# Designing a nanobody against a response regulator receiver protein

The target is a bacterial response regulator receiver protein.

Target sequence: MSSEAGLYKILIMDDQELILESSSELLTILGYDVETSKNGEEAASLFENAYNEGEPFDLVILDLTVPGGMGGVKTLATMKKITSDFKAVVSSGYSNDPIMSDYKNYGFDGVLIKPFKLEVLQETLDKLFRD

Starting nanobody, numbered sequentially along the chain: EVQLVESGGGLVQPGGSLRLSCAASDYTVEHFSNGWYRQAPGKGREFVAAIMKFFFDLYADSVKGRFTISRDNSKNTVYLQMNSLRAEDTAVYYCAAMSWGDNRKAYWGQGTQVTVSS

Here is the predicted structure of the unmutated complex.
């Protein structure tokens, strides 16, 4: 993996097992430390625990909707009550969802369309971590 | 104990070819994502190619069409065929076997030097 990027810590929240597994594979190959969660409640708990342990996540990738659970917007709001020192990306299978074109007003720094492609993922993360 | 051993590096002229091998012990490479990475002097380690479970084989843009990654499960070995080599391909090449999820593990070889020089 790239030693210059360091080992950024990423949390992925999605209710679909295949998305979690495939995204984890891709991000791991690219050199990231990846954890997964199936809903916003679990994601918020992992985020808070990592923060309290001094190993906070650098990026969260939050599925917009989780059937029967807390979706990406509410999850981000919960996380921001703990800290604002991280980047957030909203993901969805629909490019035409209004939030995907208005993501900054909801507190997100970027968007990704599922399923993730290597080039798009690399470009998105490079832009986010350039700061 | 898990070990990865790279071989096949060396000195080659521009336009030449090399085939790197990565033999694994004490685990089965087909149960991991297998990759090649490289590090040139004074630069960070960069991704070269990977055999993926959930995707087609991945290649860095700089090597697409010139390098081919493959795996022979019967020999528990991963290969990198490097054709049309260029001076900028000069680096130490590392193979890796990586798992993901809750039991994240990464195994790295010691590296093999590839030098492309006239």
């Amino acid at each position: 993996m790239s030693s210059e990027a360091g080992l950024y810590k990423i949390l992925i929240m999605d209710d679909q097992e295949l998305i979690l597994e495939s995204s984890s594979e891709l991000l791991t190959i690219l050199g990231y430390d990846v954890e997964t969660s199936k809903n916003g409640e679990e994601a918020a708990s992992l985020f808070e625990n990592a923060y309290n342990e001094g190993e906070p996540f650098d990026l969260v990738i939050l599925d917009l909707t989780v059937p029967g659970g807390m979706g990406g917007v509410k999850t981000l709001a919960t996380m921001k009550k703990i800290t604002s020192d991280f980047k957030a990306v909203v993901s969805s299978g629909y490019s035409n969802d209004p939030i995907m074109s208005d993501y900054k007003n909801y507190g997100f720094d970027g968007v990704l369309i599922k399923p993730f492609k290597l080039e798009v993922l690399q470009e998105t993360l490079d832009k986010l971590f350039r700061d | 104990e898990v070990q990865l051993v790279e071989s096949g590096g060396g000195l080659v002229q521009p336009g030449g070819s090399l085939r790197l091998s990565c033999a694994a012990s004490d685990y089965t490479v087909e149960h991991f994502s297998n990759g090649w990475y490289r590090q040139a002097p004074g630069k960070g380690r960069e991704f070269v190619a990977a055999i993926m479970k959930f995707f087609f084989d991945l290649y860095a843009d700089s090597v697409k069409g010139r390098f081919t990654i493959s795996r022979d499960n019967s020999k528990n070995t991963v290969y990198l065929q490097m054709n049309s080599l260029r001076a900028e391909d000069t680096a130490v090449y590392y193979c890796a076997a990586m798992s993901w999820g809750d039991n994240r593990k990464a195994y790295w070889g010691q590296g093999t030097q590839v030098t492309v020089s006239s």

All structures and binding effects here are computed estimates that only experiments could confirm.

## CDR2 and its neighbors at the target helix

The first mutant, F54S/F55V/S99R/G101V, is predicted to diminish binding greatly. In the incumbent, the best design so far, CDR2 residue F54 lies against target L18, E21, S22 and E25, while F55 covers S22 and L26. The mutant has no reliable pose. Losing both rings plausibly costs buried surface, although the larger side chains at CDR3 positions 99 and 101 may contribute.

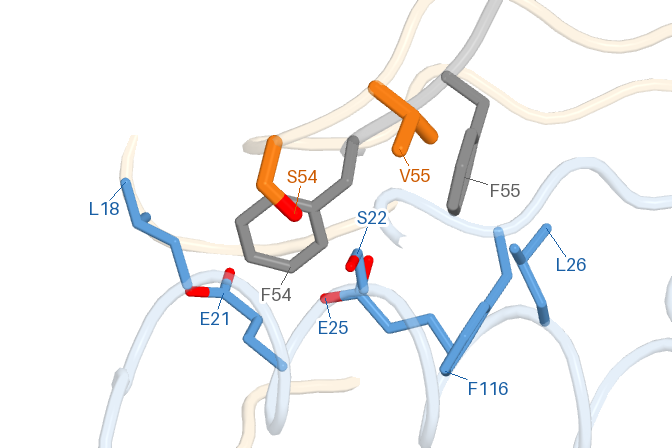
F54S and F55V near target L18, S22, E25 and L26, with old side chains gray, new ones orange and target residues blue. Here and below, any dashes link polar atoms that lie close in one sampled model; a bond that most other predictions lack is treated as absent in the text.

S33Y/K53N/L58M/M98V ranks far lower than the incumbent. Binder S33, in CDR1, hydrogen-bonds to target E25, as does the backbone of K53. L58 meets target L118, and M98 meets T28 and I29. Tyrosine may crowd the space serine fits, but without a dependable pose this remains conjecture.

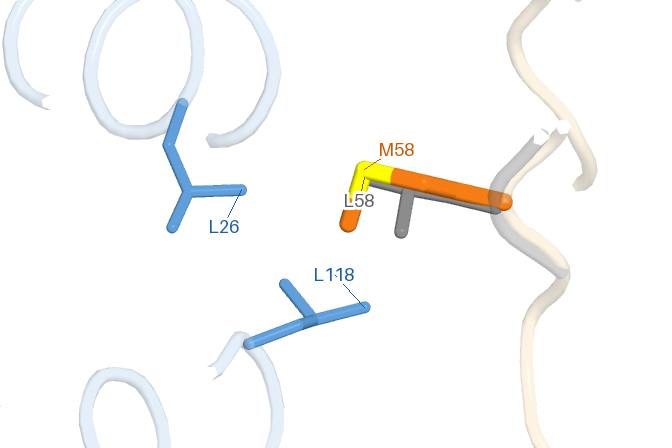
L58M near target L26 and L118, with the mutant laid onto the incumbent's pose.

F55A/L58I/S99N/W100N is predicted to be very harmful. It removes the F55 ring and the W100 indole, which rests on target S24 and E25. Alanine and asparagine offer much less nonpolar surface, a possible reason that no convincing complex emerges.

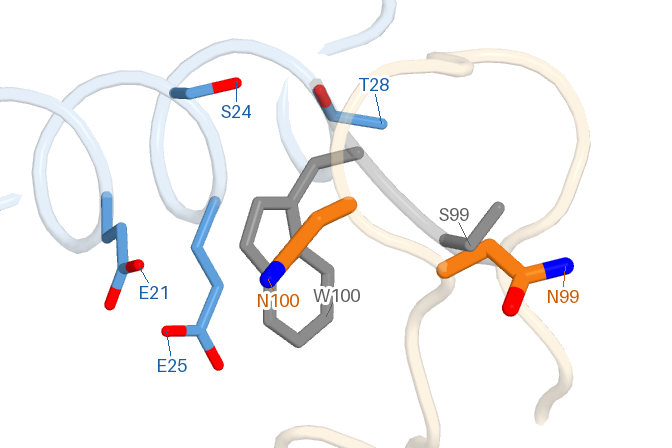
W100N and S99N near target S24, E25 and T28.

Combining S33R, F54L, F55L and G101Q is predicted to diminish binding sharply. The leucines preserve hydrophobicity but lack flat aromatic faces, and arginine is bulky for the serine site beside target E25. The pose is too uncertain to separate these effects.

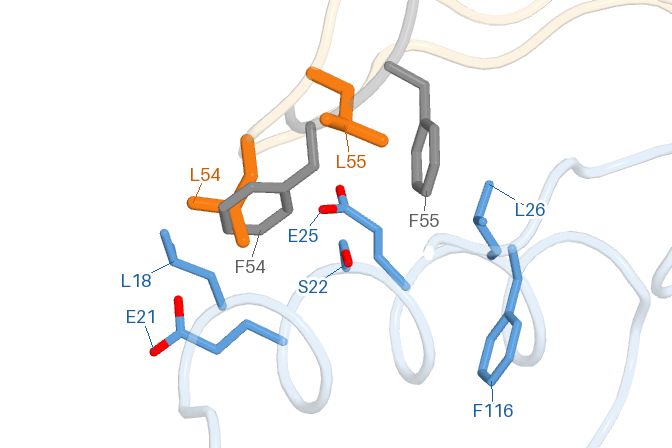
F54L and F55L near target L18, S22, E25 and L26.

The double mutant M52H/K53Y ranks far lower. Binder M52 spreads across target E25, L26 and I29, a largely nonpolar patch that may suit flexible methionine better than a polar ring. K53 bonds through its backbone, which tyrosine could in principle do too, but the mutant cannot be placed reliably.

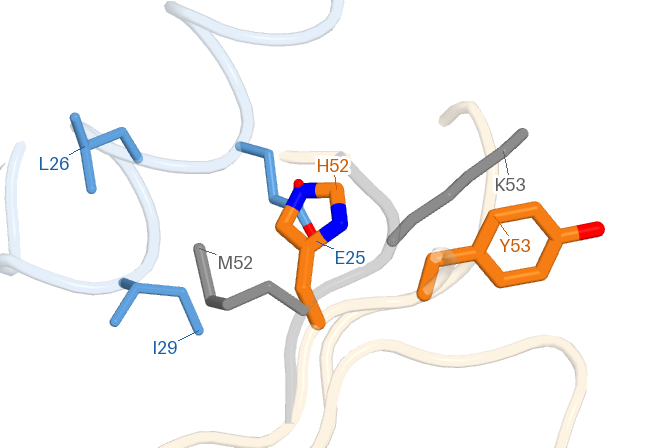
M52H and K53Y near target E25, L26 and I29, with the mutant laid onto the incumbent's pose.

For S33G/L58G/W100F/G101D, the predicted effect is very harmful. The swaps remove the hydroxyl bonded to target E25 and the side chain covering L118, shrink the ring at 100, and add negative charge near an acidic surface. With no settled pose, none can be singled out.

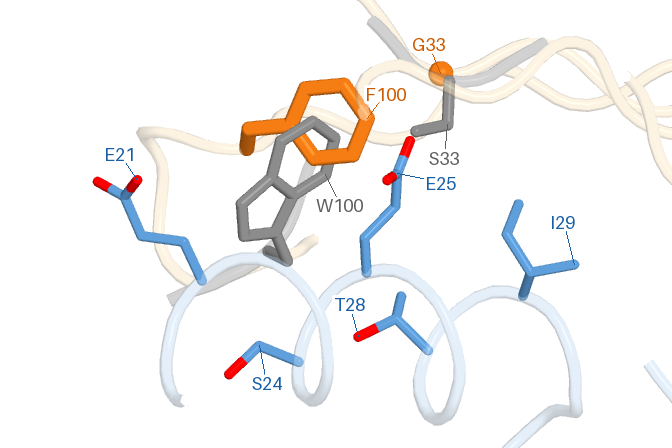
W100F and S33G near target S24, E25 and I29, with the mutant laid onto the incumbent's pose.

F54L/W100Y ranks lower. Both original rings touch target E25, and both replacements are smaller. The pose is again uncertain, so thinner coverage of the helix is only a possible explanation. The starting design remains the incumbent.

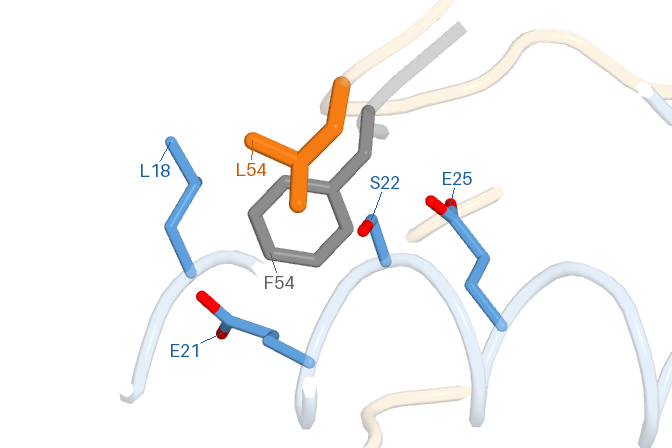
F54L near target L18, E21, S22 and E25.

## CDR3 and CDR2 around target T28 and E25

R104N/A106L is predicted to boost binding and becomes the incumbent. Binder R104 formed a salt bridge with target D33 and contacted V34, whereas N104 only grazes S24, T28 and V34. L106 reaches target T28, where alanine made no lasting contact. The pose shifts: binder N103 gains hydrogen bonds to target E21 and S24, and M98 reaches E25, while W100 loses its packing. The new packing and bonds may outweigh the lost salt bridge, though neither swap can take sole credit.

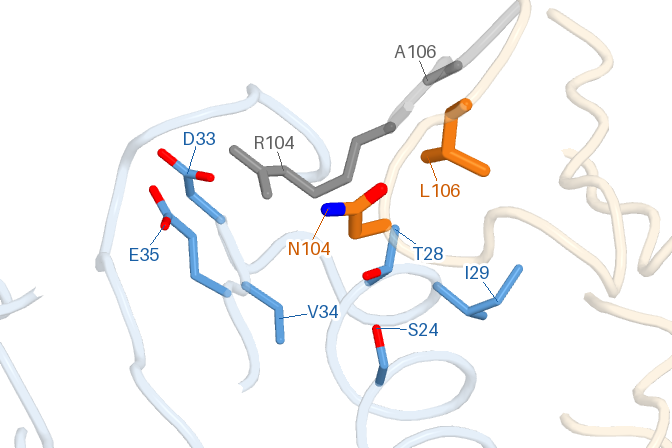
R104N and A106L near target T28, D33 and V34.

M52R/K53N/F54N/F55Q ranks far below this new incumbent and has no trustworthy pose. Binder CDR2 becomes much more polar where it covered target L18, L26 and I29. Those nonpolar side chains offer no hydrogen bonds to repay the cost of stripping water from arginine or amides.

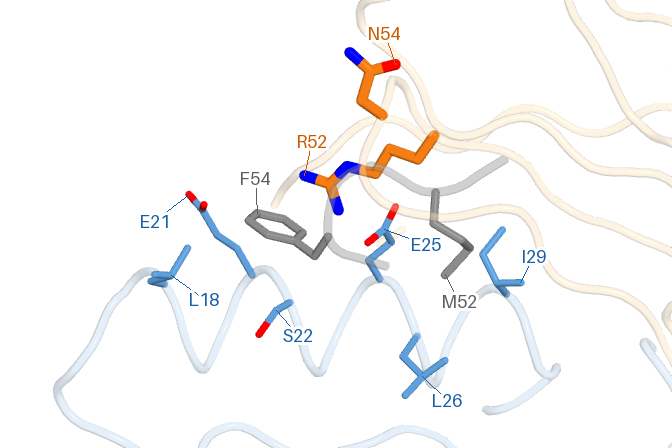
F54N and M52R near target L18, E25, L26 and I29, with the mutant laid onto the incumbent's pose.

M52L/F54Y/M98L/N103R is predicted to be harmless, ranking about level with the incumbent, which stays. Binder Y54 retains the contact with target L18 and adds a hydrogen bond to E21. R103 trades most of asparagine's hydrogen bonds for a salt bridge to target E17 and a bond to T36. Meanwhile, L52 loses target L26 and L98 loses I29. Gains and losses may cancel.

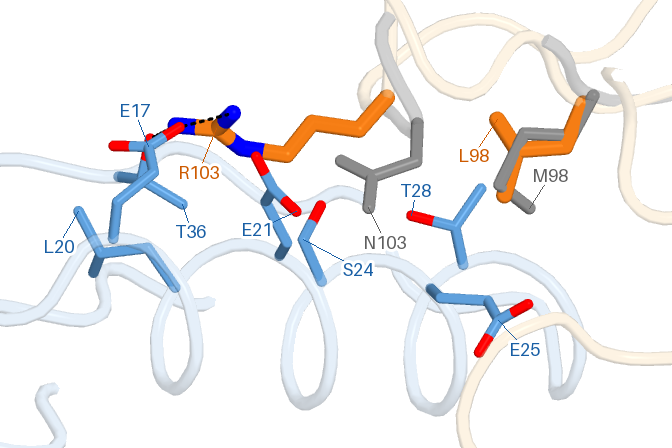
N103R and M98L near target E17, E21, T28 and T36.

## CDR1 and the edges of the interface

S33V/F55L/L58T/L106I is predicted to diminish binding greatly. Binder V33 cannot make serine's hydrogen bond to target E25, T58 keeps L118 but loses L30, and I106 merely brushes T28 and G31. L55 still covers target S22 and L26, but in the shifted pose F54 leaves L18 and S22. Binder D61 also approaches target E119, bringing like charges together. Looser packing and repulsion could both contribute.

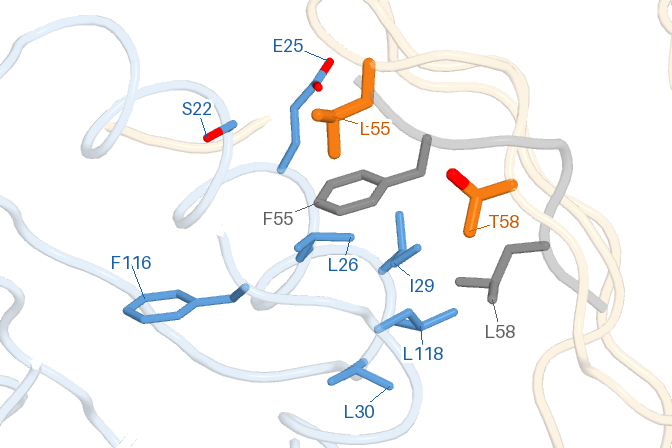
F55L and L58T near target S22, L26, L30 and L118.

F32S/S33G/N34I/N103R is predicted to be helpful and takes over as incumbent. The new CDR1 residues touch target E25 and I29 only lightly, and the serine hydrogen bond disappears. As the pose shifts, binder R103 leaves asparagine's site by target E21 and S24 and forms salt bridges with D33 and E35, despite the nearby positive K9. Binder D102 pairs backbone to backbone with target T36, N104 bonds to S24, and W100 returns to E25.

A better fit of CDR3 along the target strand may explain the gain. However, N103R appeared in the level-ranking mutant and S33G in a much lower one, so the accompanying swaps seem to matter.

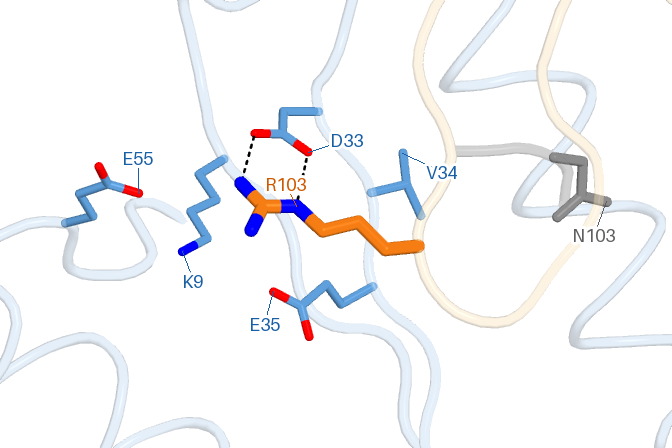
N103R near target K9, D33 and E35, with the previous binder laid onto the new pose.

## The target strand and the adjoining helix

S32I/F54V/R103K/N104K ranks far lower. Binder I32 makes no steady contact, V54 falls short of target L18, and K103 touches E35 without arginine's salt bridges. K104 gains a salt bridge to target E21, but the backbones at binder 53 and 54 lose their bonds to E25. The new charge pair apparently cannot make up for weaker anchoring at both helix and strand.

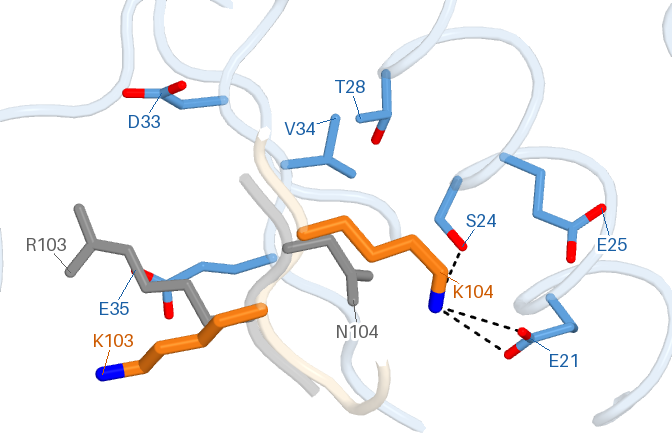
N104K and R103K near target E21, D33 and E35.

F54M/F55H/G101M/N104Q is predicted to be very harmful. Binder M54 misses target L18, although H55 keeps S22 and L26, and M101 finds no lasting partner. Q104 loses asparagine's hydrogen bonds to target S24 and V34, and binder D102 loses its pairing with T36. This suggests a loosened CDR3, which a new salt bridge from binder K53 to target E21 does not offset.

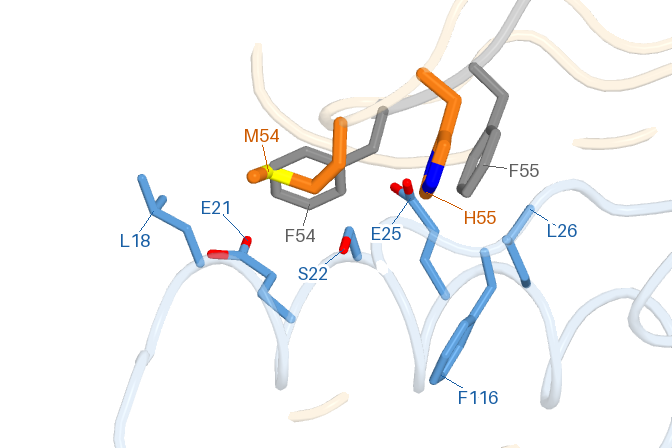
F54M and F55H near target L18, S22 and L26.

With G33S/D102P/N104G/L106E, binding is predicted to diminish sharply. Binder S33 recovers its hydrogen bond to target E25, but P102, G104 and E106 all lose steady contact, and in the shifted pose R103 loses its salt bridge to target D33. Proline lacks a backbone NH, glycine adds flexibility, and glutamate is a poor substitute for leucine's nonpolar surface at target T28. Any of these could unseat the loop.

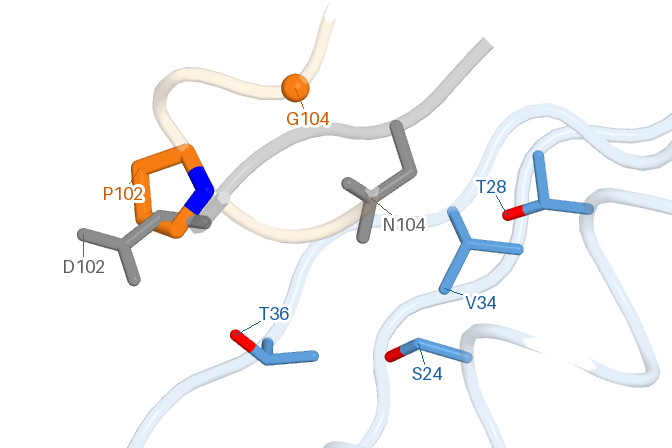
N104G and D102P near target S24, T28, V34 and T36.

F55W/N104W ranks lower. Binder W55 keeps target S22 and L26 and adds a hydrogen bond to the S22 backbone. W104 spreads over more of the helix and retains the backbone pairing with target V34, but the bond to S24 disappears and binder W100 leaves E25. The contacts do not clearly explain the decline, although the indoles at 100 and 104 may compete for space.

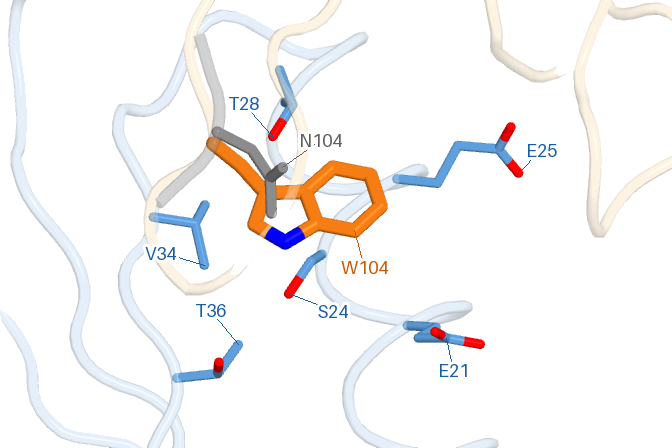
N104W near target E21, S24, E25, T28 and V34.

## What the target wants from a binder

The best design carries F32S, S33G, N34I, N103R, R104N and A106L. It ranks far higher than the start, and its predicted interface is moderately confident.

Final nanobody: EVQLVESGGGLVQPGGSLRLSCAASDYTVEHSGIGWYRQAPGKGREFVAAIMKFFFDLYADSVKGRFTISRDNSKNTVYLQMNSLRAEDTAVYYCAAMSWGDRNKLYWGQGTQVTVSS

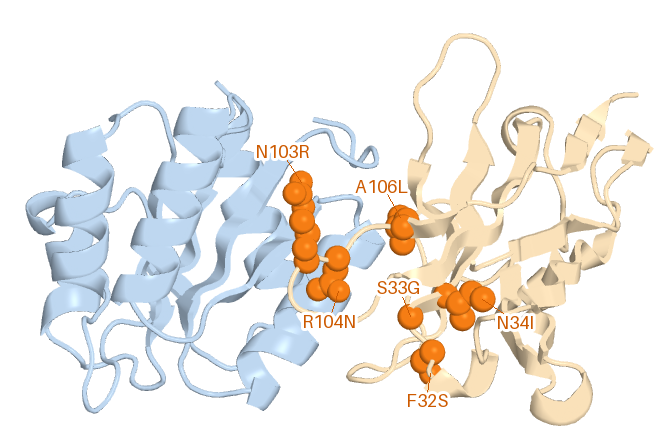
The whole final complex, with the target pale blue, the binder pale orange and side chains that differ from the start as orange spheres.

Because swaps came in groups, preferences at single positions are inferences. On the target helix from L18 to I29, the predictions favor broad nonpolar coverage: an aromatic ring at binder 54 that reaches L18, phenylalanine at 55 over S22 and L26, methionine or perhaps leucine at 52 and 98, and tryptophan at 100. The CDR2 backbone supplies hydrogen bonds to target E25. Binder Y37, F47 and A50 surround target I29, L58 covers L118, and L106 covers T28.

Along the target strand, the predictions favor arginine at binder 103 facing D33 and E35, together with the swapped CDR1 residues S32, G33 and I34. They also favor backbone pairing from binder 102 and 104 to target T36 and V34, with a compact asparagine at 104 bonding to S24.

They argue against small or strongly polar replacements for the CDR2 rings, swaps that disrupt the CDR3 backbone pairing, and extra bulk or salt bridges gained at the expense of these anchors.